Designing a minibinder against a chemotaxis methylesterase

A phenylalanine sits on a helix of the target, one turn from a methionine and beside a short, mostly nonpolar strand. Together with nearby loops and a second helix, these form the binding site on the chemotaxis response regulator protein-glutamate methylesterase from Alphaproteobacteria.

Target sequence: MANQTPAAGTDIVLVADDNASLRSKIGDYLAMEDIRSVEAGDGKMALAEAMRVHPSVVLLDIKMPALDGLSAAKLIVELPWRPKVILMSGFDDSVRLANKAGLPVFAVLEKPVPLRMLARFVWAALEGGAANRLR

Starting binder sequence: MSKSEQENYTIGIRILQKFDRESKKLSPEEARKRLEYYKKEIKKINLSEEQLKIIFDIMEEYLEEKQ

Here is the predicted structure of the unmutated complex.
């Protein structure tokens, strides 16, 4: 497990979803993989936590109260350290979202996403941010 | 990543997720055949080598778990 330490240094994953049970399950699974995470329950908190913690990867549910995930994603992808954003969509318009936003997100996953698949994409995003970090 | 590269990757991931859902109801032999079919379909999409590797590795892992 720890032989490929993805959280070396300051790698933190922000998990933003308004479903507290799902957020907790994701956080627990990432912790099992030795990945540090912080949580946000809506889009405004997601942006605030991103600015506070400087996560390298942000996992965002598109459908959240206050500030929806797409709006949060537009702001987050432009932050100075360029976090990798993974969007989770429960809508049948994930292709339309990619077209409309033109956002440089790392991936768009359609809910429901098995936790193992989600973790694999988080790992891939962490590796992409540190191109020479893993072998 | 350009807008079109993002759209292509999203399409590839949707095919991966479709394979995941469908393979749960298949025998290992049937799942292997379905995996090879979807790999061919995914290769028709203009994806980077890194993106293909991520998708194909996940597909293979699911099939190995089935056995």
């Amino acid at each position: 497990m720890a032989n490929q330490t993805p959280a070396a240094g300051t790698d933190i994953v922000l998990v933003a979803d308004d479903n507290a049970s799902l957020r907790s399950k994701i956080g627990d699974y990432l912790a099992m993989e030795d990945i540090r995470s912080v949580e946000a329950g809506d889009g405004k908190m997601a942006l605030a936590e991103a600015m506070r913690v400087h996560p390298s990867v942000v996992l965002l549910d598109i459908k959240m109260p206050a500030l929806d995930g797409l709006s949060a994603a537009k702001l987050i992808v432009e932050l100075p350290w360029r976090p990798k954003v993974i969007l989770m969509s429960g809508f049948d318009d994930s292709v339309r979202l990619a077209n409309k936003a033109g956002l440089p997100v790392f991936a768009v996953l359609e809910k429901p996403v098995p936790l193992r698949m989600l973790a694999r994409f988080v790992w891939a995003a962490l590796e992409g941010g540190a191109a020479n970090r893993l072998r | 990543m350009s807008k079109s590269e993002q759209e292509n990757y999203t399409i590839g991931i949707r095919i991966l997720q479709k394979f995941d859902r469908e393979s749960k109801k298949l025998s290992p032999e049937e799942a292997r055949k379905r995996l090879e079919y979807y790999k061919k379909e995914i290769k028709k999409i203009n994806l980077s080598e890194e993106q293909l590797k991520i998708i194909f590795d996940i597909m293979e892992e699911y099939l190995e778990e089935k056995q």

The binder has 67 residues and meets the site with its first and third helices. Every structure and binding change here comes from computation, not from laboratory measurement. Each round mutates the running best, the best design so far.

Round 1 changes Glu7 to Ile in the binder's first helix, where the glutamate rests against the target's Asn99. It seems from the prediction that this variant binds more strongly than the starting design, and it becomes the running best. Ile7 keeps Asn99 and adds the target's Ala98, which binder Thr10 now also meets, although binder Ile13 loses target Ala107. A branched hydrocarbon probably covers the alanine's methyl group better than a charged side chain does.

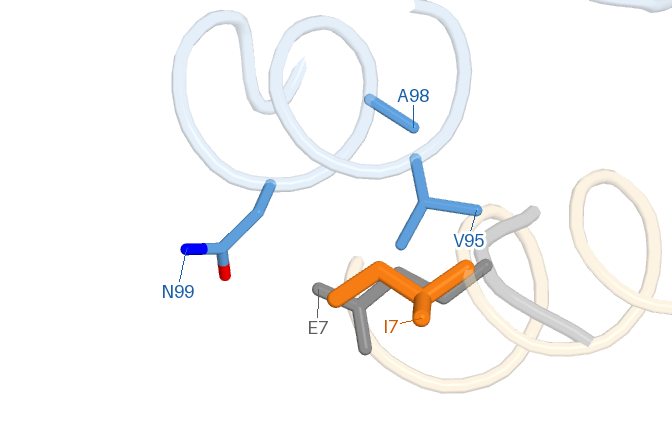
Glu7 to Ile near Val95, Ala98 and Asn99, with the old side chain gray, the new one orange and target residues blue. These views use one predicted model apiece and draw its polar contacts as dashes; the text follows the consensus of the predictions, so the two can differ.

Round 2 makes Arg14 to Lys, Lys24 to Glu and Leu63 to Ile. Arg14 forms salt bridges with the target's Asp92 and Glu110 and leans on its Val95; the other two have no lasting target contact. If these mutations are made, the binder is predicted to bind better, so all three are carried forward. Lys14 keeps both salt bridges and gives up Val95, while positions 24 and 63 stay off the interface. The contacts do not explain the gain.

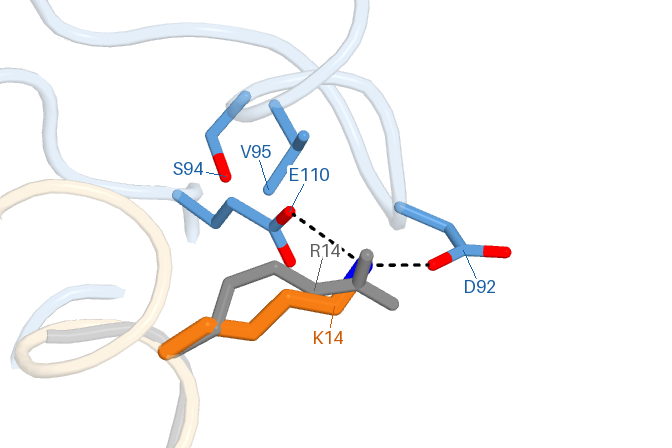
Arg14 to Lys beside target Asp92, Val95 and Glu110.

Round 3 tries Gln6 to Tyr, Glu24 to Gln and Glu65 to Arg. Gln6 hydrogen-bonds to the backbone of target Val105, Glu24 is clear of the target, and Glu65, in the third helix, pairs with target Arg116. If these are introduced, modelled binding weakens sharply, and the running best stays. Tyr6 trades Val105 for the target's Ala98, Leu103 and Pro104, and Arg65 brings positive charge close to its Arg116 and Arg120. The bulky ring, charge repulsion or both could be responsible.

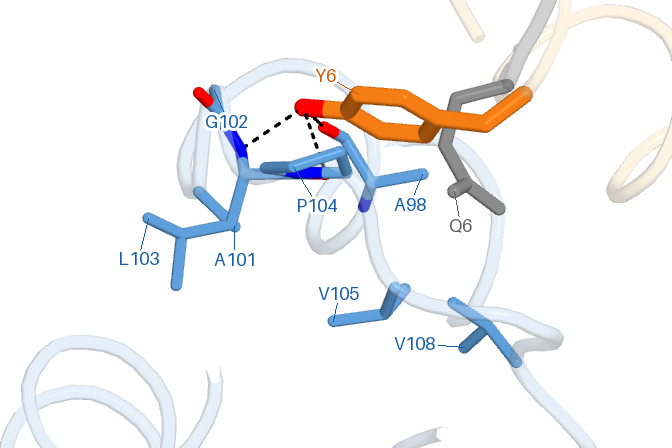
Gln6 to Tyr among target Ala98, Leu103, Pro104 and Val105.

Round 4 combines Gln17 to Lys, Glu61 to Gln, Tyr62 to Phe and Glu65 to Lys. In the first helix, Gln17 hydrogen-bonds to the backbone of target Glu110 and lies against target Met117. In the third, Glu61 pairs with target Arg120, while Tyr62 and Glu65 meet Arg116. With these in place, the model suggests far worse binding, and they are dropped. Lys17 still bonds to the target backbone and Phe62 touches Arg116 and Met117, but both glutamate salt bridges disappear. Added positive charge near the target's arginines may contribute, though no mutation is isolated.

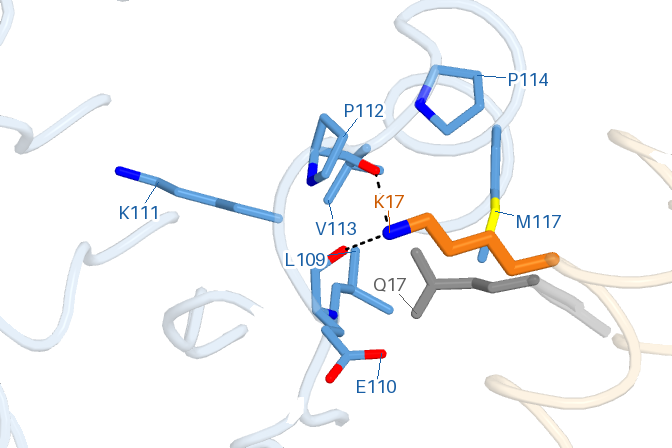
Gln17 to Lys beside target Glu110, Pro112 and Met117.

Round 5 makes Lys14 to Arg, Leu16 to Ser and Glu24 to Lys. Lys14 bridges the target's two acids, Leu16 nestles against its Met117 and Phe121, and Glu24 makes no stable contact. Predicted binding is far worse than that of the running best, which stands. Arg14 retains the salt bridges, but Ser16 only grazes Met117. The other two mutations restore earlier residues, so lost hydrophobic cover at position 16 is the likeliest reason for so large a drop.

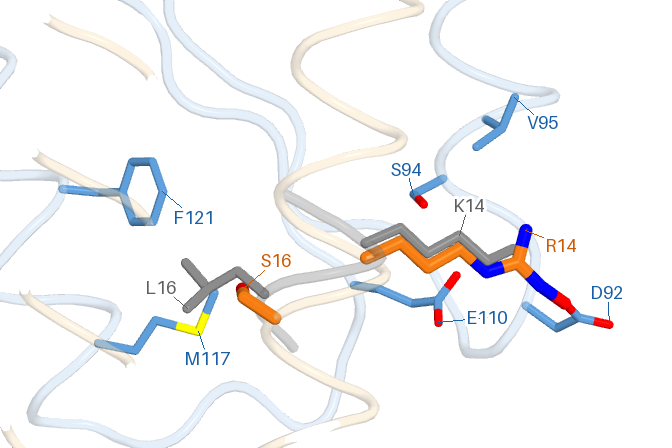
Lys14 to Arg and Leu16 to Ser, with target Asp92, Glu110, Met117 and Phe121.

Round 6 tries Thr10 to Phe, Asp20 to Glu and Tyr62 to Asn. Thr10 sits among the target's Ser94, Val95, Ala98 and Val108, Asp20 meets its Arg116 and Met117, and Tyr62 leans on Arg116. This variant appears in the model to bind far less strongly and is set aside. Phe10 shifts toward target Val105 and Ala107, Glu20 lacks the Arg116 salt bridge, and Asn62 loses contact. Binder Ile7 also loses Ala98 and Lys14 loses Asp92, suggesting that the ring is too large and displaces the helix.

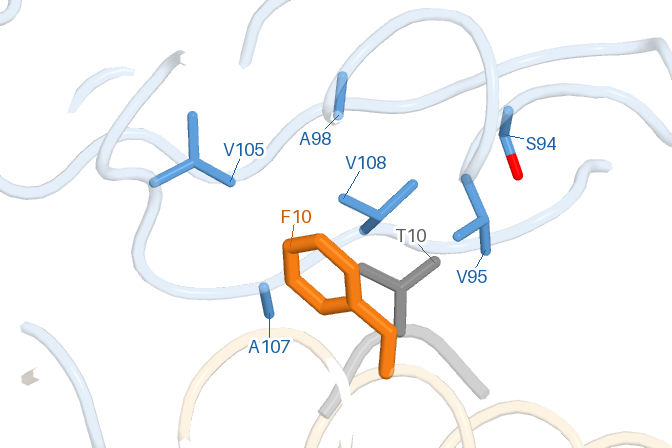
Thr10 to Phe among target Val95, Ala98, Val105, Ala107 and Val108.

Round 7 brings Ile11 to Val, Gln17 to Asp, Asp20 to His and Tyr62 to Met. Ile11 only brushes target Val95, Gln17 holds the Glu110 backbone, and Asp20 and Tyr62 both meet Arg116. With these mutations made, the binder is expected to bind much worse, so none is kept. Val11 and Met62 make marginal contact, and His20 reaches target Pro114. Asp17 loses the hydrogen bond and sets a negative charge beside Glu110, a plausible source of the loss.

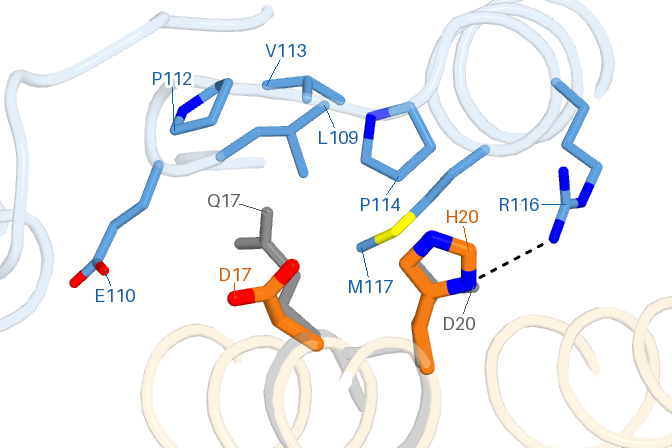
Gln17 to Asp and Asp20 to His near target Glu110, Pro114, Arg116 and Met117.

Round 8 makes Lys3 to Arg, Glu24 to Pro, Glu61 to Gln and Tyr62 to Arg. Lys3 bonds to the backbone of target Asn99 and touches Gly102, Glu24 is off the interface, and Glu61 and Tyr62 meet target Arg120 and Arg116 respectively. If these are introduced, computed binding stays about the same, and the running best remains. Arg3 preserves the backbone bond, Gln61 hydrogen-bonds to Arg120, and neither Pro24 nor Arg62 holds a contact. The tyrosine's contact looks dispensable.

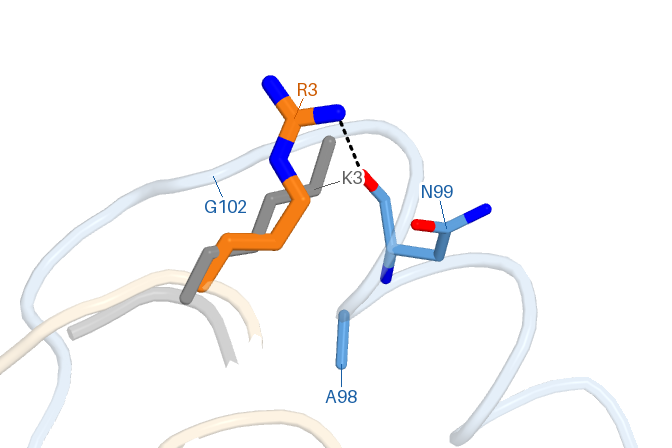
Lys3 to Arg beside target Asn99 and Gly102.

Round 9 changes only Gln17 to Ile, replacing the amide that bonds to the backbone of target Glu110 and rests on Met117. With isoleucine in place, the prediction is for far worse binding, and the glutamine stays. Ile17 still touches Met117 but loses Glu110 altogether. Its side chain cannot hydrogen-bond, so it probably leaves a polar backbone group unpartnered. Here the loss belongs to one mutation, which strengthens the suspicion about position 17 in rounds 4 and 7. Since Lys17 kept a backbone bond, shape and charge may matter too.

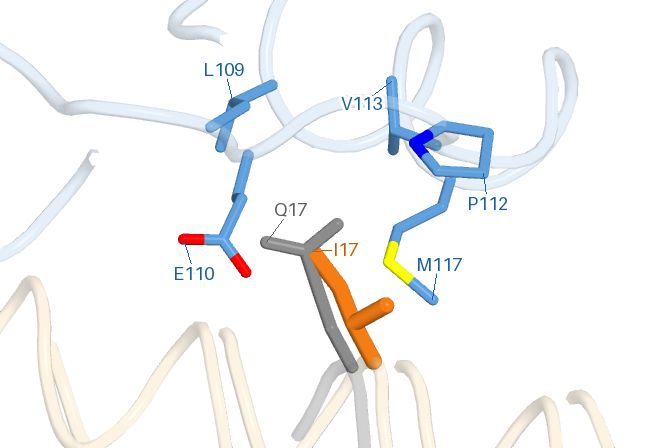
Gln17 to Ile near target Leu109, Glu110 and Met117.

Round 10 tries Ile13 to Val, Asp20 to Glu, Ile58 to Leu and Glu61 to Lys. Ile13 covers the target's Ala107, Leu109 and Phe121, and Ile58, in the third helix, lies against its Arg120 and Phe121. Asp20 and Glu61 pair with target Arg116 and Arg120. Modelled binding is worse than that of the running best, so the set is discarded. Glu20 keeps its partners, Leu58 adds Met117, and Lys61 loses Arg120. Val13 retains only Phe121, so thinner hydrophobic packing may be the cost.

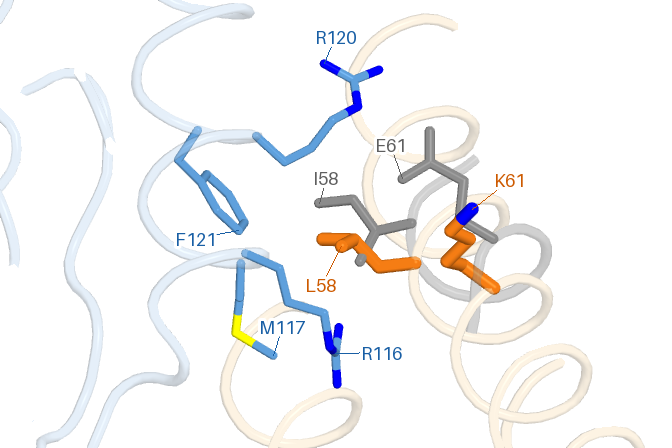
Ile58 to Leu and Glu61 to Lys facing target Met117, Arg120 and Phe121.

Round 11 makes Lys14 to Arg, Gln17 to Asn and Glu65 to Asp, at residues that engage the target's acid pair, Glu110 backbone and Arg116 respectively. The variant seems, by prediction, to bind far less strongly and is not kept. Arg14 maintains the salt bridges, but Asn17 and Asp65, each a carbon shorter than before, hardly reach their partners. Asparagine has the same amide as glutamine, so position 17 probably needs length as well as chemistry.

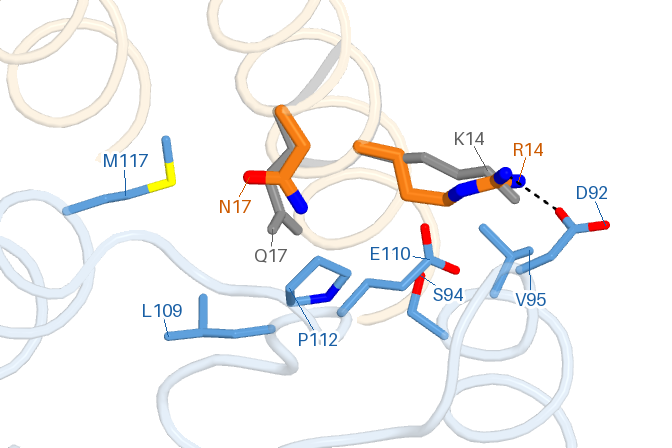
Lys14 to Arg and Gln17 to Asn near target Asp92, Glu110 and Met117.

Round 12 introduces Met1 to Trp, Ile13 to Phe, Lys14 to His and Gln17 to Tyr. Met1 skims target Val105 and Phe106, Ile13 covers Ala107, Leu109 and Phe121, and Lys14 and Gln17 both engage Glu110. If these are made, predicted binding is much worse, and the running best is unchanged. The model finds no reliable placement for the binder, so new contacts cannot be read. Several rings along one helix face may be too crowded.

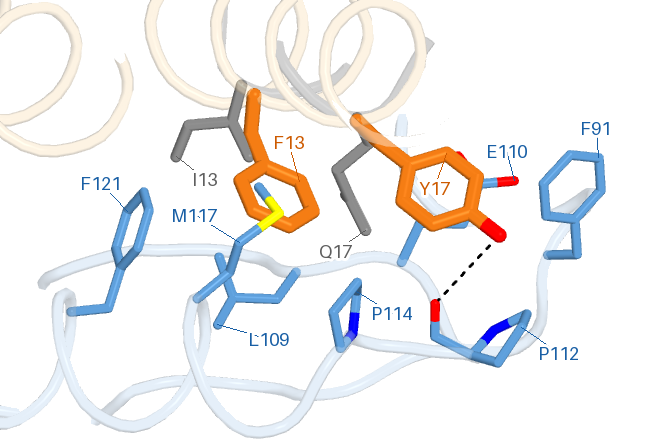
Gln17 to Tyr and Ile13 to Phe, with target Leu109, Glu110, Met117 and Phe121.

Round 13 combines Tyr9 to Phe, Glu61 to Lys, Tyr62 to Gln and Glu65 to Val. Tyr9 lightly contacts the target's Phe106, Ala107 and Phe121, and the other three meet its Arg120 or Arg116. With these introduced, binding is expected to stay about the same, and they are not adopted. Phe9 settles on Ala107 and Gln62 hydrogen-bonds to Arg116, while both third-helix salt bridges vanish. Those bridges may be worth little, unless the new contacts compensate.

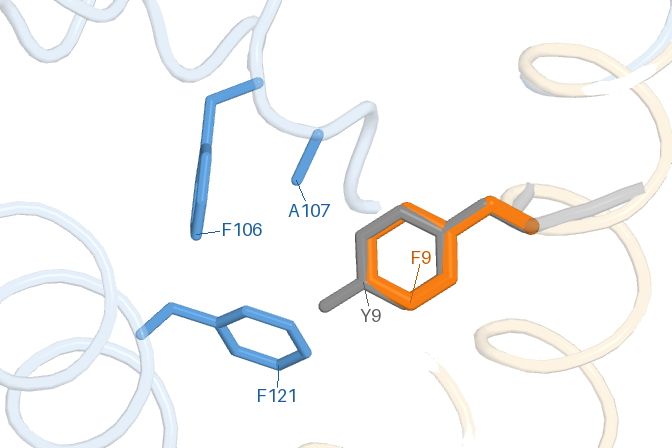
Tyr9 to Phe beside target Phe106, Ala107 and Phe121.

Round 14 makes Glu61 to Lys alone, reversing the charge that pairs with target Arg120. With lysine in place, the model suggests about equal binding, and the running best stays. Lys61 lies against Arg120 despite their like charges, and binder Glu65 loses its bridge to Arg116. Such ion pairs often add little when water can reach them. This mutation alone is therefore unlikely to explain round 10.

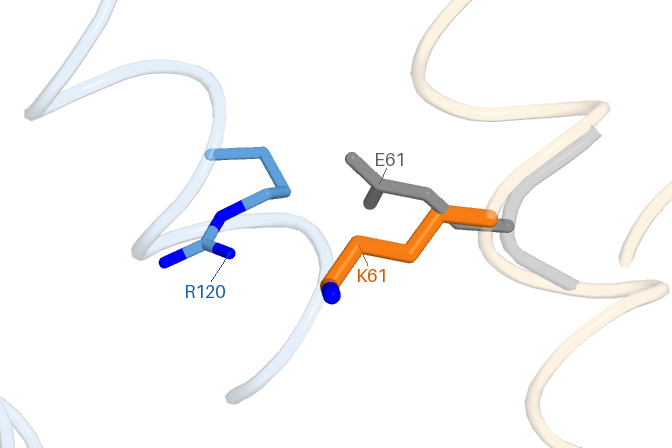
Glu61 to Lys next to target Arg120.

Round 15 tries Lys3 to Tyr, Lys14 to Ile, Ile54 to Val and Glu65 to Met. The lysines hold the target's Asn99 backbone and acid pair respectively, Ile54 rests on its Phe121 and Ala124, and Glu65 pairs with Arg116. Computed binding is far worse than that of the running best, and the set is dropped. Val54 keeps its partners and Met65 touches Arg116, but Tyr3 loses the backbone bond and Ile14 both salt bridges. As round 13 tolerated losing Glu65, the two lysines are the likelier losses.

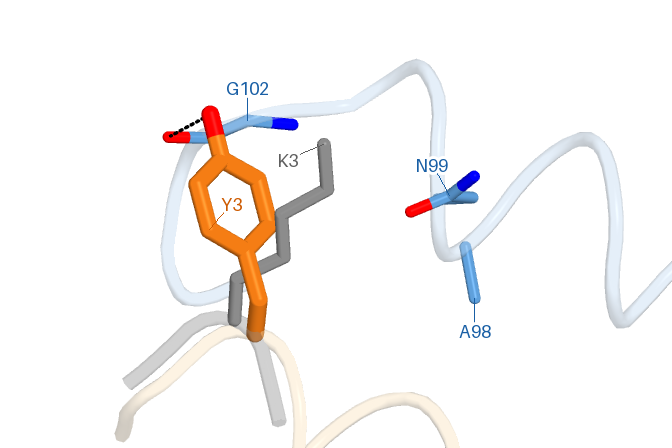
Lys3 to Tyr near target Ala98, Asn99 and Gly102.

Round 16 makes Gln6 to Val, Ile11 to Lys, Asp20 to His and Lys43 to Glu. Gln6 bonds to the backbone of target Val105, Ile11 brushes Val95, Asp20 meets Arg116 and Met117, and Lys43, in the second helix, is off the interface. It seems from the prediction that this variant binds more strongly, and all four mutations are kept. Val6 sits against Val105, Lys11 against Val95, and His20 against Pro114 and Met117, while binder Met1 gains target Phe106. Added nonpolar contact plausibly outweighs the lost hydrogen bond and salt bridge, though no one mutation can take the credit. In hindsight, His20 is an unlikely culprit in round 7.

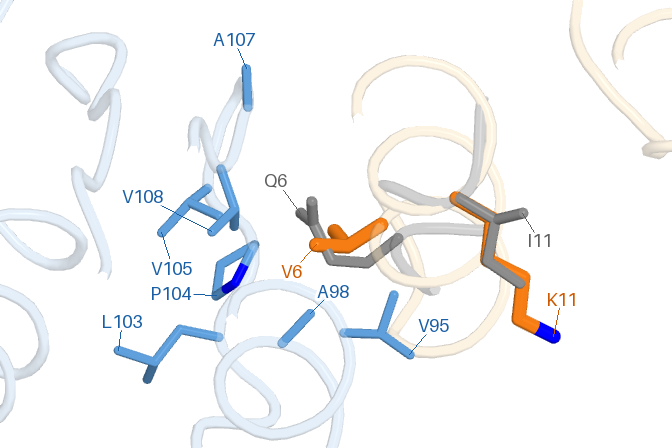
Gln6 to Val and Ile11 to Lys, with target Val95, Ala98 and Val105.

The round 16 design is the overall best, with a confidently modelled interface and predicted binding far better than the start. It carries the mutations of rounds 1, 2 and 16.

Final binder sequence: MSKSEVINYTKGIKILQKFHRESEKLSPEEARKRLEYYKKEIEKINLSEEQLKIIFDIMEEYIEEKQ

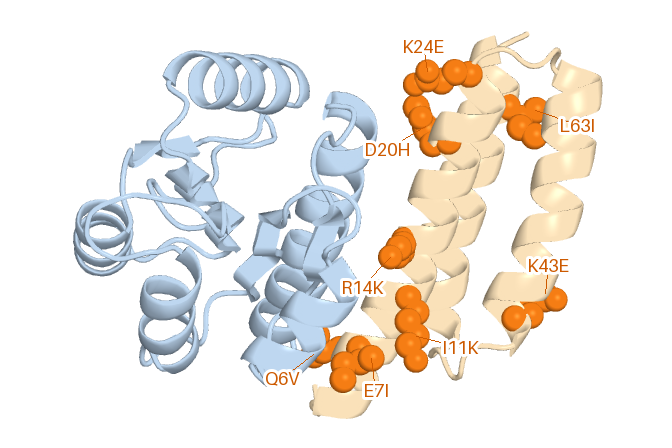
The final complex, with the target pale blue, the binder pale orange and side chains that differ from the start as orange spheres.

The predictions favor a binder whose first helix carries most of the interface. The clearest evidence supports glutamine at binder position 17, reaching the backbone of target Glu110, and isoleucine at 7, against target Ala98 and Asn99. Combined mutations suggest lysine at 14 for the target's Asp92 and Glu110, lysine or arginine at 3 for its Asn99 backbone, and compact side chains at 6 and 10. Binder Ile13, Leu16, Ile54 and Ile58 supply hydrophobic cover around target Phe121 and Met117, and histidine is accepted at 20. Positions 61, 62 and 65 look more forgiving, although both designs with a positive residue at 65 fared badly. The predictions argue against replacing Gln17, removing the charge at 14, shrinking 13 or 16, and putting large rings at 6 or 10.